The target is an exported protein from Alphaproteobacteria, or possibly one domain of it: MQVRKAAPALPEKEVVLAITGKAHDISQDVEVIQSALAGEHAGIAAYRIAGGSGLLVPDTLKVALLFKSHHEGHRDALAKLIGNIGATPVAPKSDDDYVSQLKLGALKSQADVLSLATTLERGAASGYISQISSIRDSGLSQLFAQISADEMMHWTTLNGVIGGSLPAEPFQFG

The starting design is an 81-residue minibinder: SKDDKKADELFEKAIAQSNELNDLFNKTGDKDLLFYYEYGVINADGPYILYKITKDKKYIKKLEKLSEELQKIIEETKAKQ

Computed backbone of the complex, before any changes:
Amino acid sequence: MQVRKAAPALPEKEVVLAITGKAHDISQDVEVIQSALAGEHAGIAAYRIAGGSGLLVPDTLKVALLFKSHHEGHRDALAKLIGNIGATPVAPKSDDDYVSQLKLGALKSQADVLSLATTLERGAASGYISQISSIRDSGLSQLFAQISADEMMHWTTLNGVIGGSLPAEPFQFG
Amino acid sequence: SKDDKKADELFEKAIAQSNELNDLFNKTGDKDLLFYYEYGVINADGPYILYKITKDKKYIKKLEKLSEELQKIIEETKAKQ
């Protein structure tokens, strides 16, 4: 059973029309979409490799699988947008690259996996927020806001599990 | 190496067991079996990838334990039929 039900999806025709309406906007927005897609690939790899490391208890693994499925929906939506405008979606790096870059071989505990995921989710949420002001297509801006909301839910859940503090001040993401 | 072949065999076995759980899900509609399919795939992928990169034998042990868990679930499911 496919579990992409939670993925936000703009209809194919509406996304294409929103993007193709302004050629300059599309060019700049493509680079932002590709950067977001690269981030989604890294997040998916982290959940797949680190989440599957045998370090997570079953109830925590269920949460990790849910969050991974959301990132897969984000990935699919972003890749589709890139393809619809005639560009080639960036491919994920090799597993070897992710293991090395994210230091996945050094994880020793559930807390290590959750701390990594928490860091990546915070970075993802902030990254999506920071890009919205430079996006020219309003439909894409709304999509980034929806994805950032997903990432914030992921971060808040994971941060709570590991006993992390919430920000004392507003505007700490972005 | 001998450890590499063992890891490959255990990985292929765990994937085959996971696919059997997916087949049982498709036949019964039992959503717990869908979770066990996903559980089996992710817990095979992670240790296998980490073994191939690090060569740490603990990941072979994780694959062995996974296969035992999956087989138990398969047998329990078939006994209910």

The site centres on the target's helical stretch from Arg48 to Gly52 and the loop that follows, Ser53 to Leu55. Target Leu61, Lys62 and Leu65 lie on one side, and Asp95, Asp96, Val99 and Leu104 on the other. The binder lays its second helix across this surface, with Phe35, Tyr39 and Ile42 toward the first group and Ile49, Leu50 and Ile53 toward the second. Both chains have an Ile49. All structures and binding effects here are computed, not measured, and may be mistaken.

## Candidate 1: Gly46 to Gln

Swapping binder Gly46 to Gln is predicted to weaken binding relative to the starting design. The glycine sits in the second helix, just grazing target Arg48, Ile49 and Gly52. With glutamine, the complex has no reliable pose. The helices probably approach too closely here to admit a long side chain.

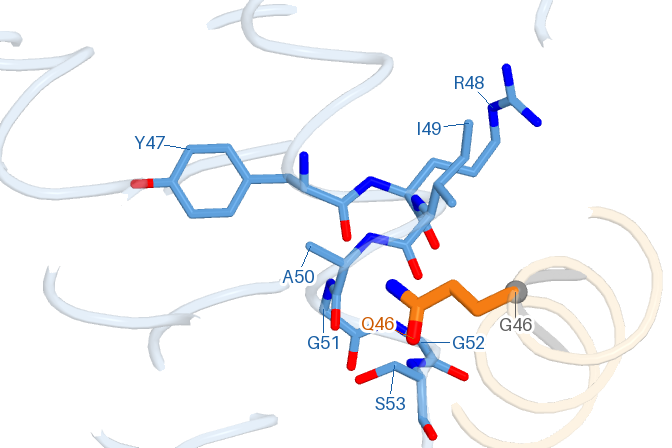
Gly46 to Gln, overlaid on the earlier pose near target Arg48, Ile49 and Gly52, with the old side chain gray, the new one orange and target residues blue. Dashes in these pictures mark polar contacts in a single prediction; a bond that most other predictions lack is treated as absent in the text.

## Candidate 2: Ile49 to Ala

Changing binder Ile49 to Ala is predicted to be harmless, though no help. Alanine rests against target Ile49 and Asp95 as isoleucine does, and binder Asp45 now leans on target Arg48. The full bulk of isoleucine seems dispensable. The starting design remains the running best.

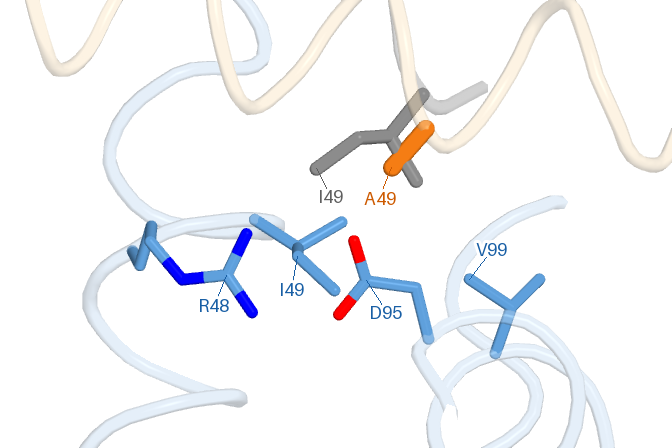
Ile49 to Ala on the binder, with target Arg48, Ile49, Asp95 and Val99.

## Candidate 3: Ile42 to Lys

With Ile42 to Lys, the design is expected to be a weaker binder. This isoleucine, in the second helix, lies against target Arg48, Gly51, Gly52, Leu61 and Leu65, and the lysine version cannot be placed with confidence. A long, positive side chain is plausibly a poor match for leucines and a neighbouring arginine.

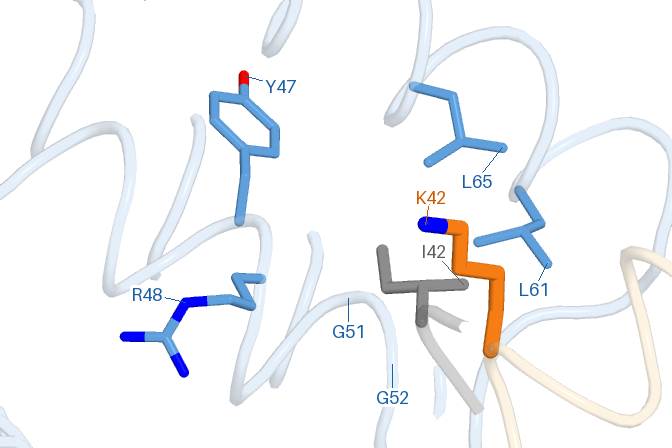
Ile42 to Lys, with target Arg48, Gly51, Gly52, Leu61 and Leu65.

## Candidate 4: Lys62 to Ser

Binder Lys62 to Ser is predicted to leave binding about the same. From the third helix, the lysine only brushes target Ser53 and Gly54, and serine makes no lasting contact. Binder Phe35 and Ile42 also lose their packing against target Leu65, at no evident cost. The swap is not kept.

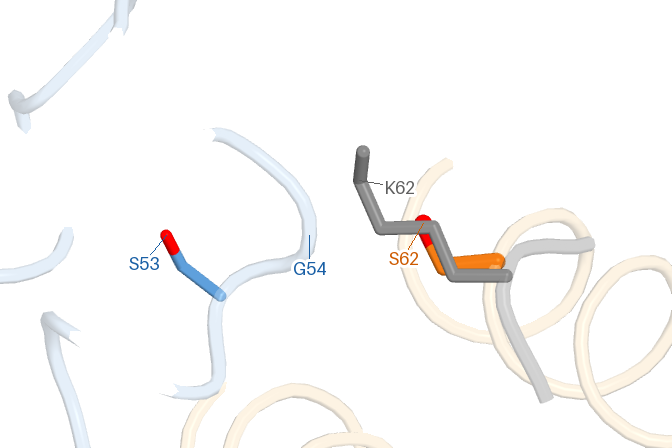
Lys62 to Ser on the binder, beside target Ser53 and Gly54.

## Candidate 5: Ile42 to Ala

Ile42 to Ala is predicted to strengthen binding. Alanine keeps only light contact with target Arg48, Gly52, Leu61 and Leu65, but the interface changes around it. Binder Asn43 gains a hydrogen bond to the backbone of target Gly54, binder Pro47 settles against Ser53, and binder Phe35 trades Leu65 for Pro58.

A small side chain may let the helix seat more closely against the target loop, which would also fit the poor result with lysine. This becomes the running best.

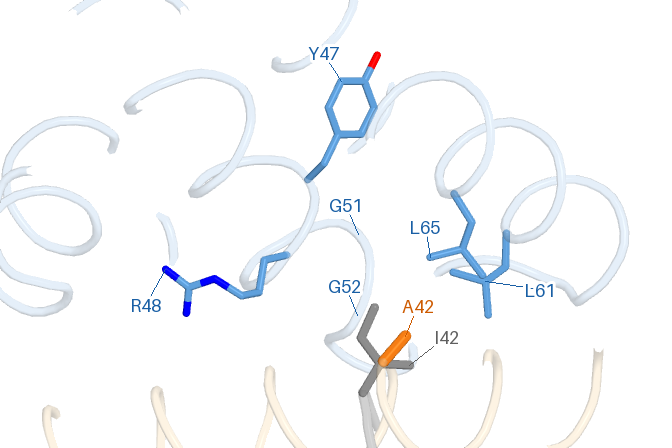
Ile42 to Ala, with target Arg48, Gly51, Gly52, Leu61 and Leu65.

## Candidate 6: Tyr37 to Glu

No real change in binding is predicted for Tyr37 to Glu. The tyrosine, in the binder's second helix, skims Arg4 near the target's N-terminus. Glutamate could in principle pair with that arginine, but forms no steady contact. The running best keeps its tyrosine.

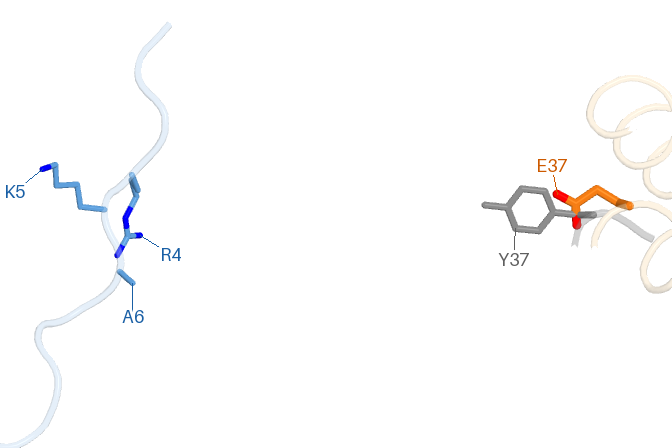
Tyr37 to Glu, near target Arg4, Lys5 and Ala6.

## Candidate 7: Asp23 to Pro

Asp23 to Pro, in the binder's first helix, is predicted to be harmless. Neither residue holds a contact with the target. Proline usually strains a helix, so a neutral binding prediction should not be read as an endorsement for the fold. The swap is left behind.

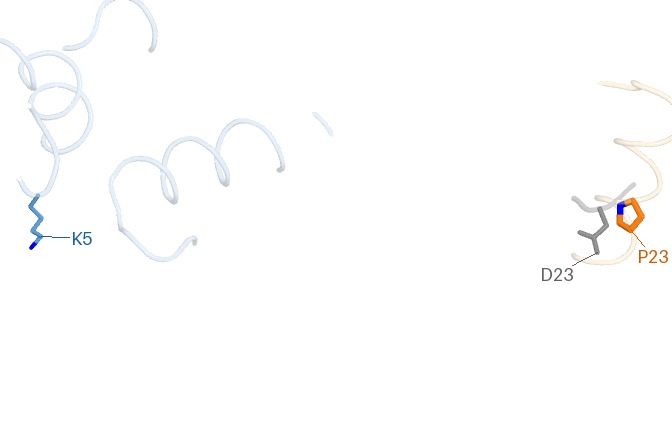
Asp23 to Pro, with target Lys5.

## Candidate 8: Asp45 to Ala

Asp45 to Ala is predicted to weaken binding sharply. In the running best, this second-helix aspartate forms a salt bridge with target Arg4, and without it no dependable pose emerges. Target Arg48 is also nearby, so the likely loss is a negative charge facing a positive part of the target.

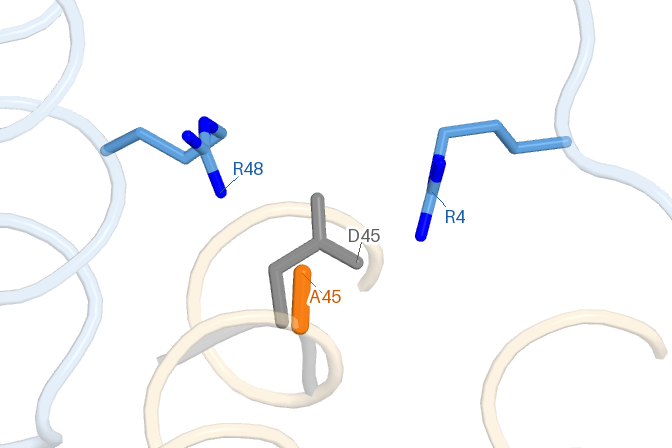
Asp45 to Ala, overlaid on the earlier pose, with target Arg4 and Arg48.

## Candidate 9: Asn43 to Trp

The design carrying Asn43 to Trp is expected to be a much weaker binder. The asparagine reaches from the second helix to hydrogen-bond with the backbone of target Gly54. With tryptophan, the binder's placement becomes uncertain. The large, rigid ring probably cannot reproduce that bond and may crowd the loop.

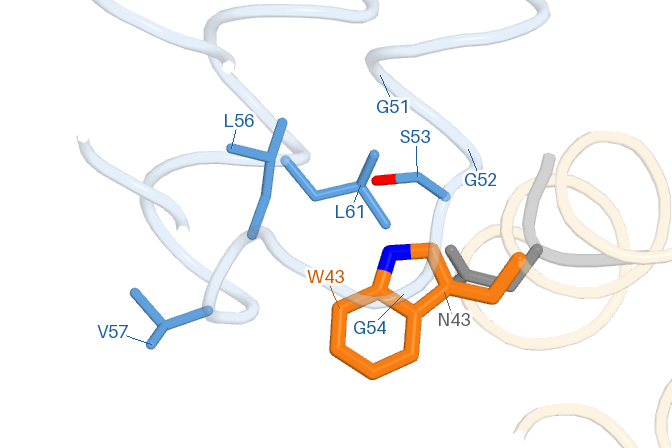
Asn43 to Trp, with target Gly51, Gly52, Ser53, Gly54 and Leu61.

## Candidate 10: Ile49 to Thr

Binder Ile49 to Thr is predicted to strengthen binding greatly. Threonine preserves the packing against target Ile49 and Asp95, while binder Asp45 now lies along target Arg48 and forms a salt bridge with it.

Threonine is branched like isoleucine but smaller and more polar, which may suit a spot between a hydrophobic residue and an aspartate. Making room cannot be the whole explanation, since alanine also brought Asp45 against Arg48, though on the starting design and with no salt bridge or predicted benefit. The threonine version becomes the running best.

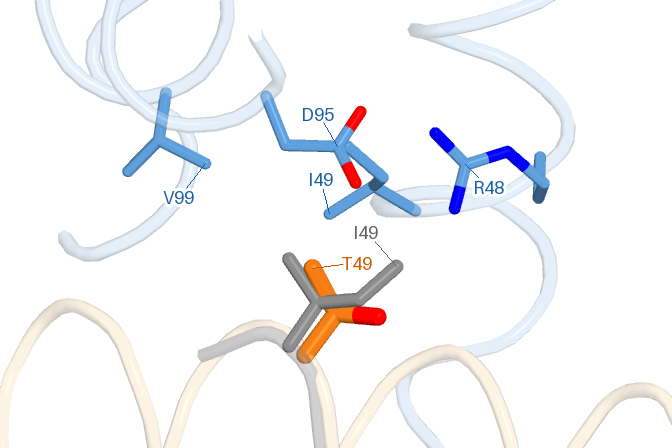
Ile49 to Thr on the binder, with target Arg48, Ile49, Asp95 and Val99.

## Candidate 11: Asn43 to Asp

Asn43 to Asp is predicted to be very harmful. The hydrogen bond to target Gly54 disappears, leaving only glancing contact with Gly51 through Gly54 and Leu61. Aspartate has nearly the same shape as asparagine, but its side chain cannot donate a hydrogen bond. This suggests that the loop offers a backbone carbonyl that needs a donor.

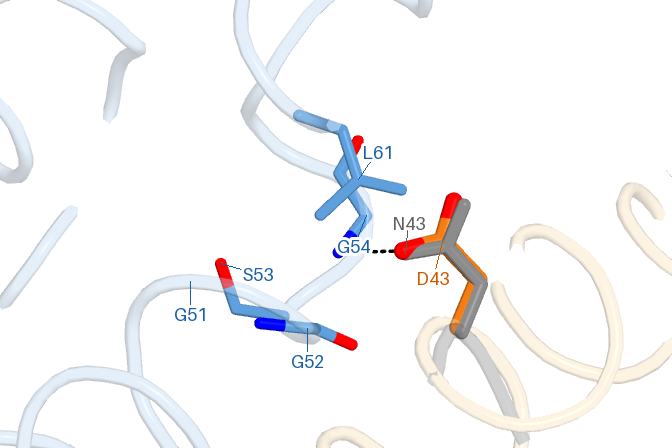
Asn43 to Asp, facing target Gly51 through Gly54 and Leu61.

## Candidate 12: Asn43 to Tyr

Weaker binding is predicted for Asn43 to Tyr. The tyrosine lies against target Gly52, Gly54 and Leu61 and hydrogen-bonds to the backbone of Leu56, while binder Leu50 picks up Ser53. These additions apparently do not make up for the lost bond to Gly54. A fuller set of contacts need not mean a better fit.

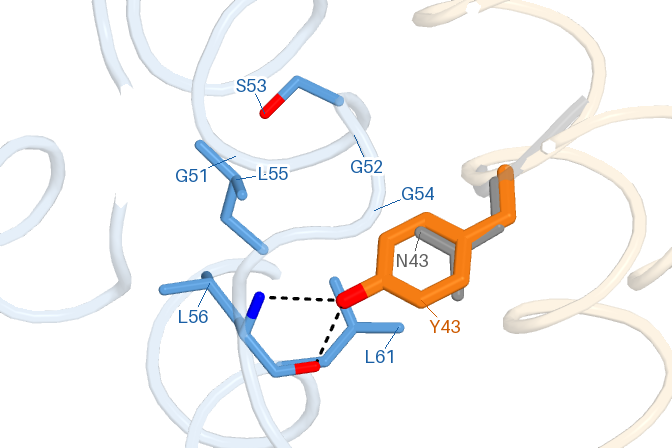
Asn43 to Tyr, with target Gly52, Gly54, Leu56 and Leu61.

## Candidate 13: Thr49 to Asn

Binder Thr49 to Asn is predicted to weaken binding severely. Threonine sits against target Ile49 and Asp95, whereas asparagine yields no trustworthy pose. Polarity alone is evidently not what this position needs. Isoleucine, alanine and threonine all offer a methyl group to target Ile49, and asparagine's lack of one may be the problem.

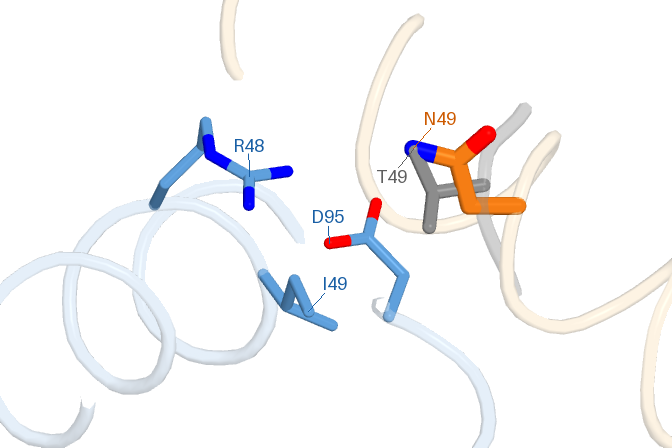
Thr49 to Asn on the binder, with target Arg48, Ile49 and Asp95.

## Candidate 14: Gly46 to Ser

Gly46 to Ser is expected to give a far weaker binder. Where glycine lightly touches the target, serine presses on target Ile49 and Gly52 and hydrogen-bonds to the backbone of Ile49 and Ser53. Binder Lys62 also gains a bond to the Ser53 backbone.

However, binder Asn43 loses its bond to Gly54, Pro47 leaves Ser53, and Leu50 leaves Leu104. Together with the glutamine result, this suggests that even a small side chain here displaces the helix.

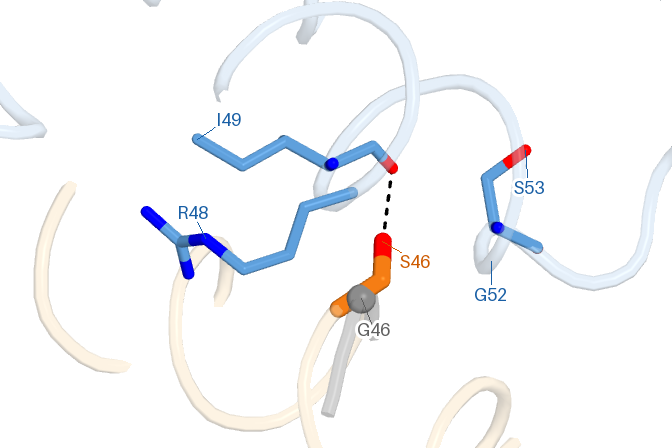
Gly46 to Ser, with target Arg48, Ile49, Gly52 and Ser53.

## Candidate 15: Pro47 to Asn

Pro47 to Asn is predicted to be helpful. Proline, in the second helix, simply rests on target Ser53. Asparagine keeps that contact and hydrogen-bonds to the backbone of Gly52 through both its own backbone and its side chain. Binder Leu50 also reaches Ser53, while binder Lys58 and Lys62 bond to the backbone of target Gly105 and Ser53, respectively.

Proline has neither a backbone NH nor a polar side chain, so asparagine plausibly satisfies target backbone that proline cannot. This is the new running best.

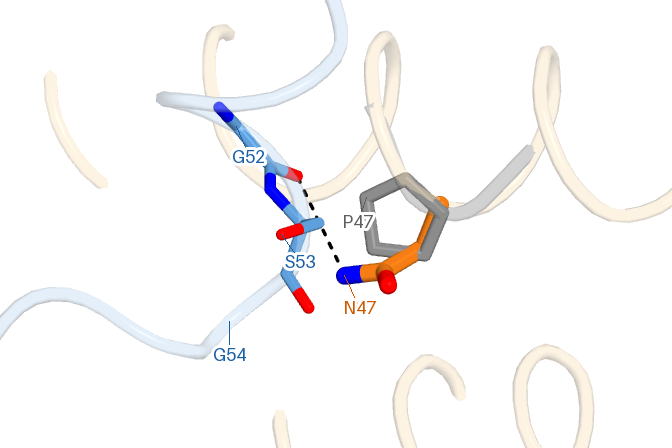
Pro47 to Asn, beside target Gly52, Ser53 and Gly54.

## Candidate 16: Leu50 to His

A large loss of binding is predicted for Leu50 to His. This second-helix leucine nestles among target Ile49, Ser53, Val99 and Leu104, and the histidine version has no convincing pose. A flat, polar ring is probably a poor substitute in this mostly hydrophobic patch.

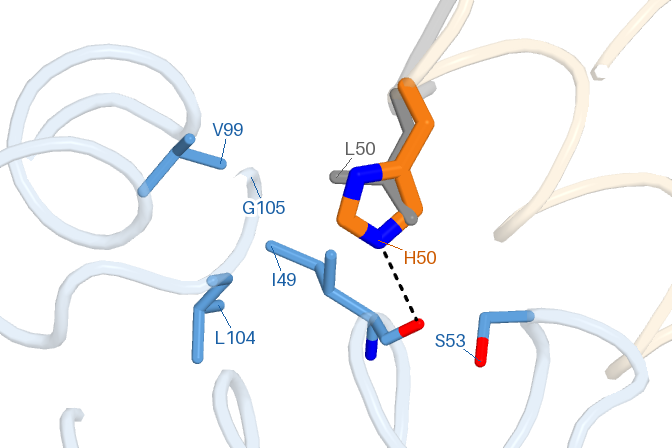
Leu50 to His, with target Ile49, Ser53, Val99 and Leu104.

## Candidate 17: Asn43 to Asp

Asn43 to Asp, now on the design containing Asn47, is predicted to weaken binding. Aspartate again gives up the bond to target Gly54 and only grazes the loop and Leu61. Binder Asn47 also loses its side-chain bond to Gly52, which suggests that the two asparagines work together.

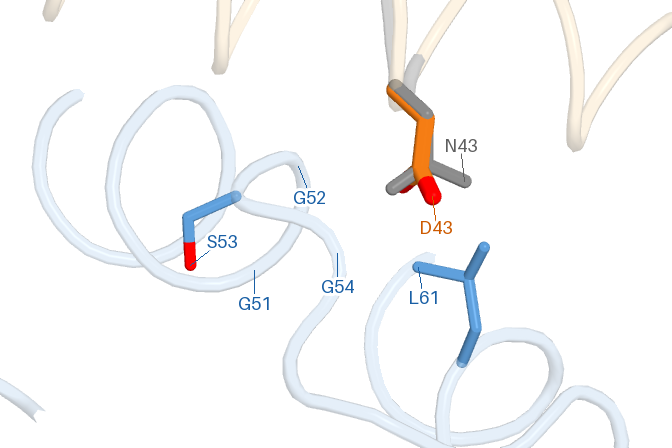
Asn43 to Asp, with target Gly51 through Gly54 and Leu61.

## Candidate 18: Asn47 to Tyr

Asn47 to Tyr is predicted to be harmful. Tyrosine lies against target Ser53 and Gly54 but makes none of the hydrogen bonds to Gly52. Although binder Ala42 gains packing on Leu65, Asn43 loses Gly54, Leu50 loses Leu104, and Lys58 loses Gly105. Tyrosine has a backbone NH too, so removing proline is not sufficient; the ring probably pushes the binder out of position.

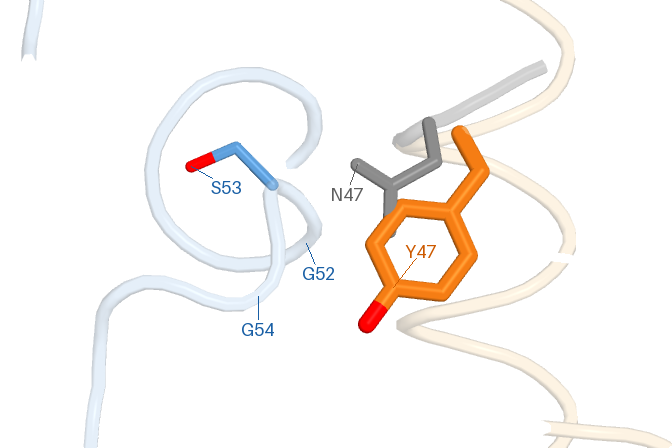
Asn47 to Tyr, beside target Gly52, Ser53 and Gly54.

## The resulting design

The best design overall is candidate 15, which carries Ile42 to Ala, Ile49 to Thr and Pro47 to Asn: SKDDKKADELFEKAIAQSNELNDLFNKTGDKDLLFYYEYGVANADGNYTLYKITKDKKYIKKLEKLSEELQKIIEETKAKQ

It is expected to be a much stronger binder than the starting design, and its interface is modelled with confidence.

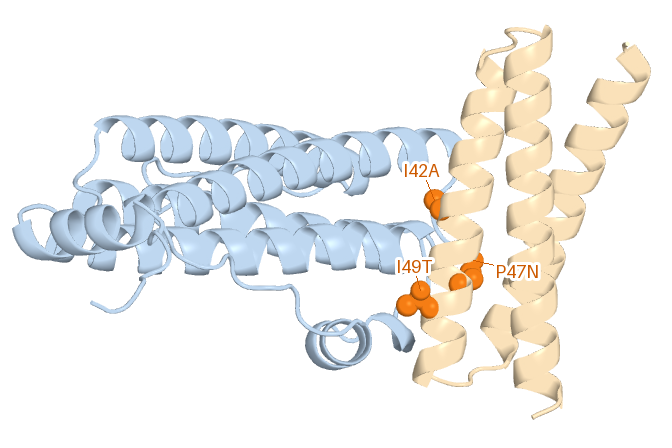
The whole final complex, with the target pale blue, the binder pale orange and side chains that differ from the start as orange spheres.

## What this target wants

The predictions favor a helix seated closely against target Gly52, Ser53 and Gly54. They support alanine at binder position 42, glycine at 46, and asparagines at 43 and 47 to hydrogen-bond with the target backbone. Beside these, they favor Asp45 paired with target Arg48, Thr49 between target Ile49 and Asp95, and a hydrophobic Leu50 against target Ile49, Val99 and Leu104.

Binder Phe35, Tyr39 and Ile53 add packing at the ends of the site, and Tyr59 and Lys58 bond to the Gly105 backbone, though none of these is tested by a swap. Binder Lys62 bonds to Ser53 in the final model, but is varied only before that bond forms. The swaps at positions 23 and 37 make little predicted difference.

The predictions argue against lysine at 42, aspartate or aromatic rings at 43, removing the charge at 45, adding a side chain at 46, tyrosine at 47, asparagine at 49 and histidine at 50. Above all, they disfavor new contacts that come at the expense of the hydrogen bond between binder Asn43 and target Gly54.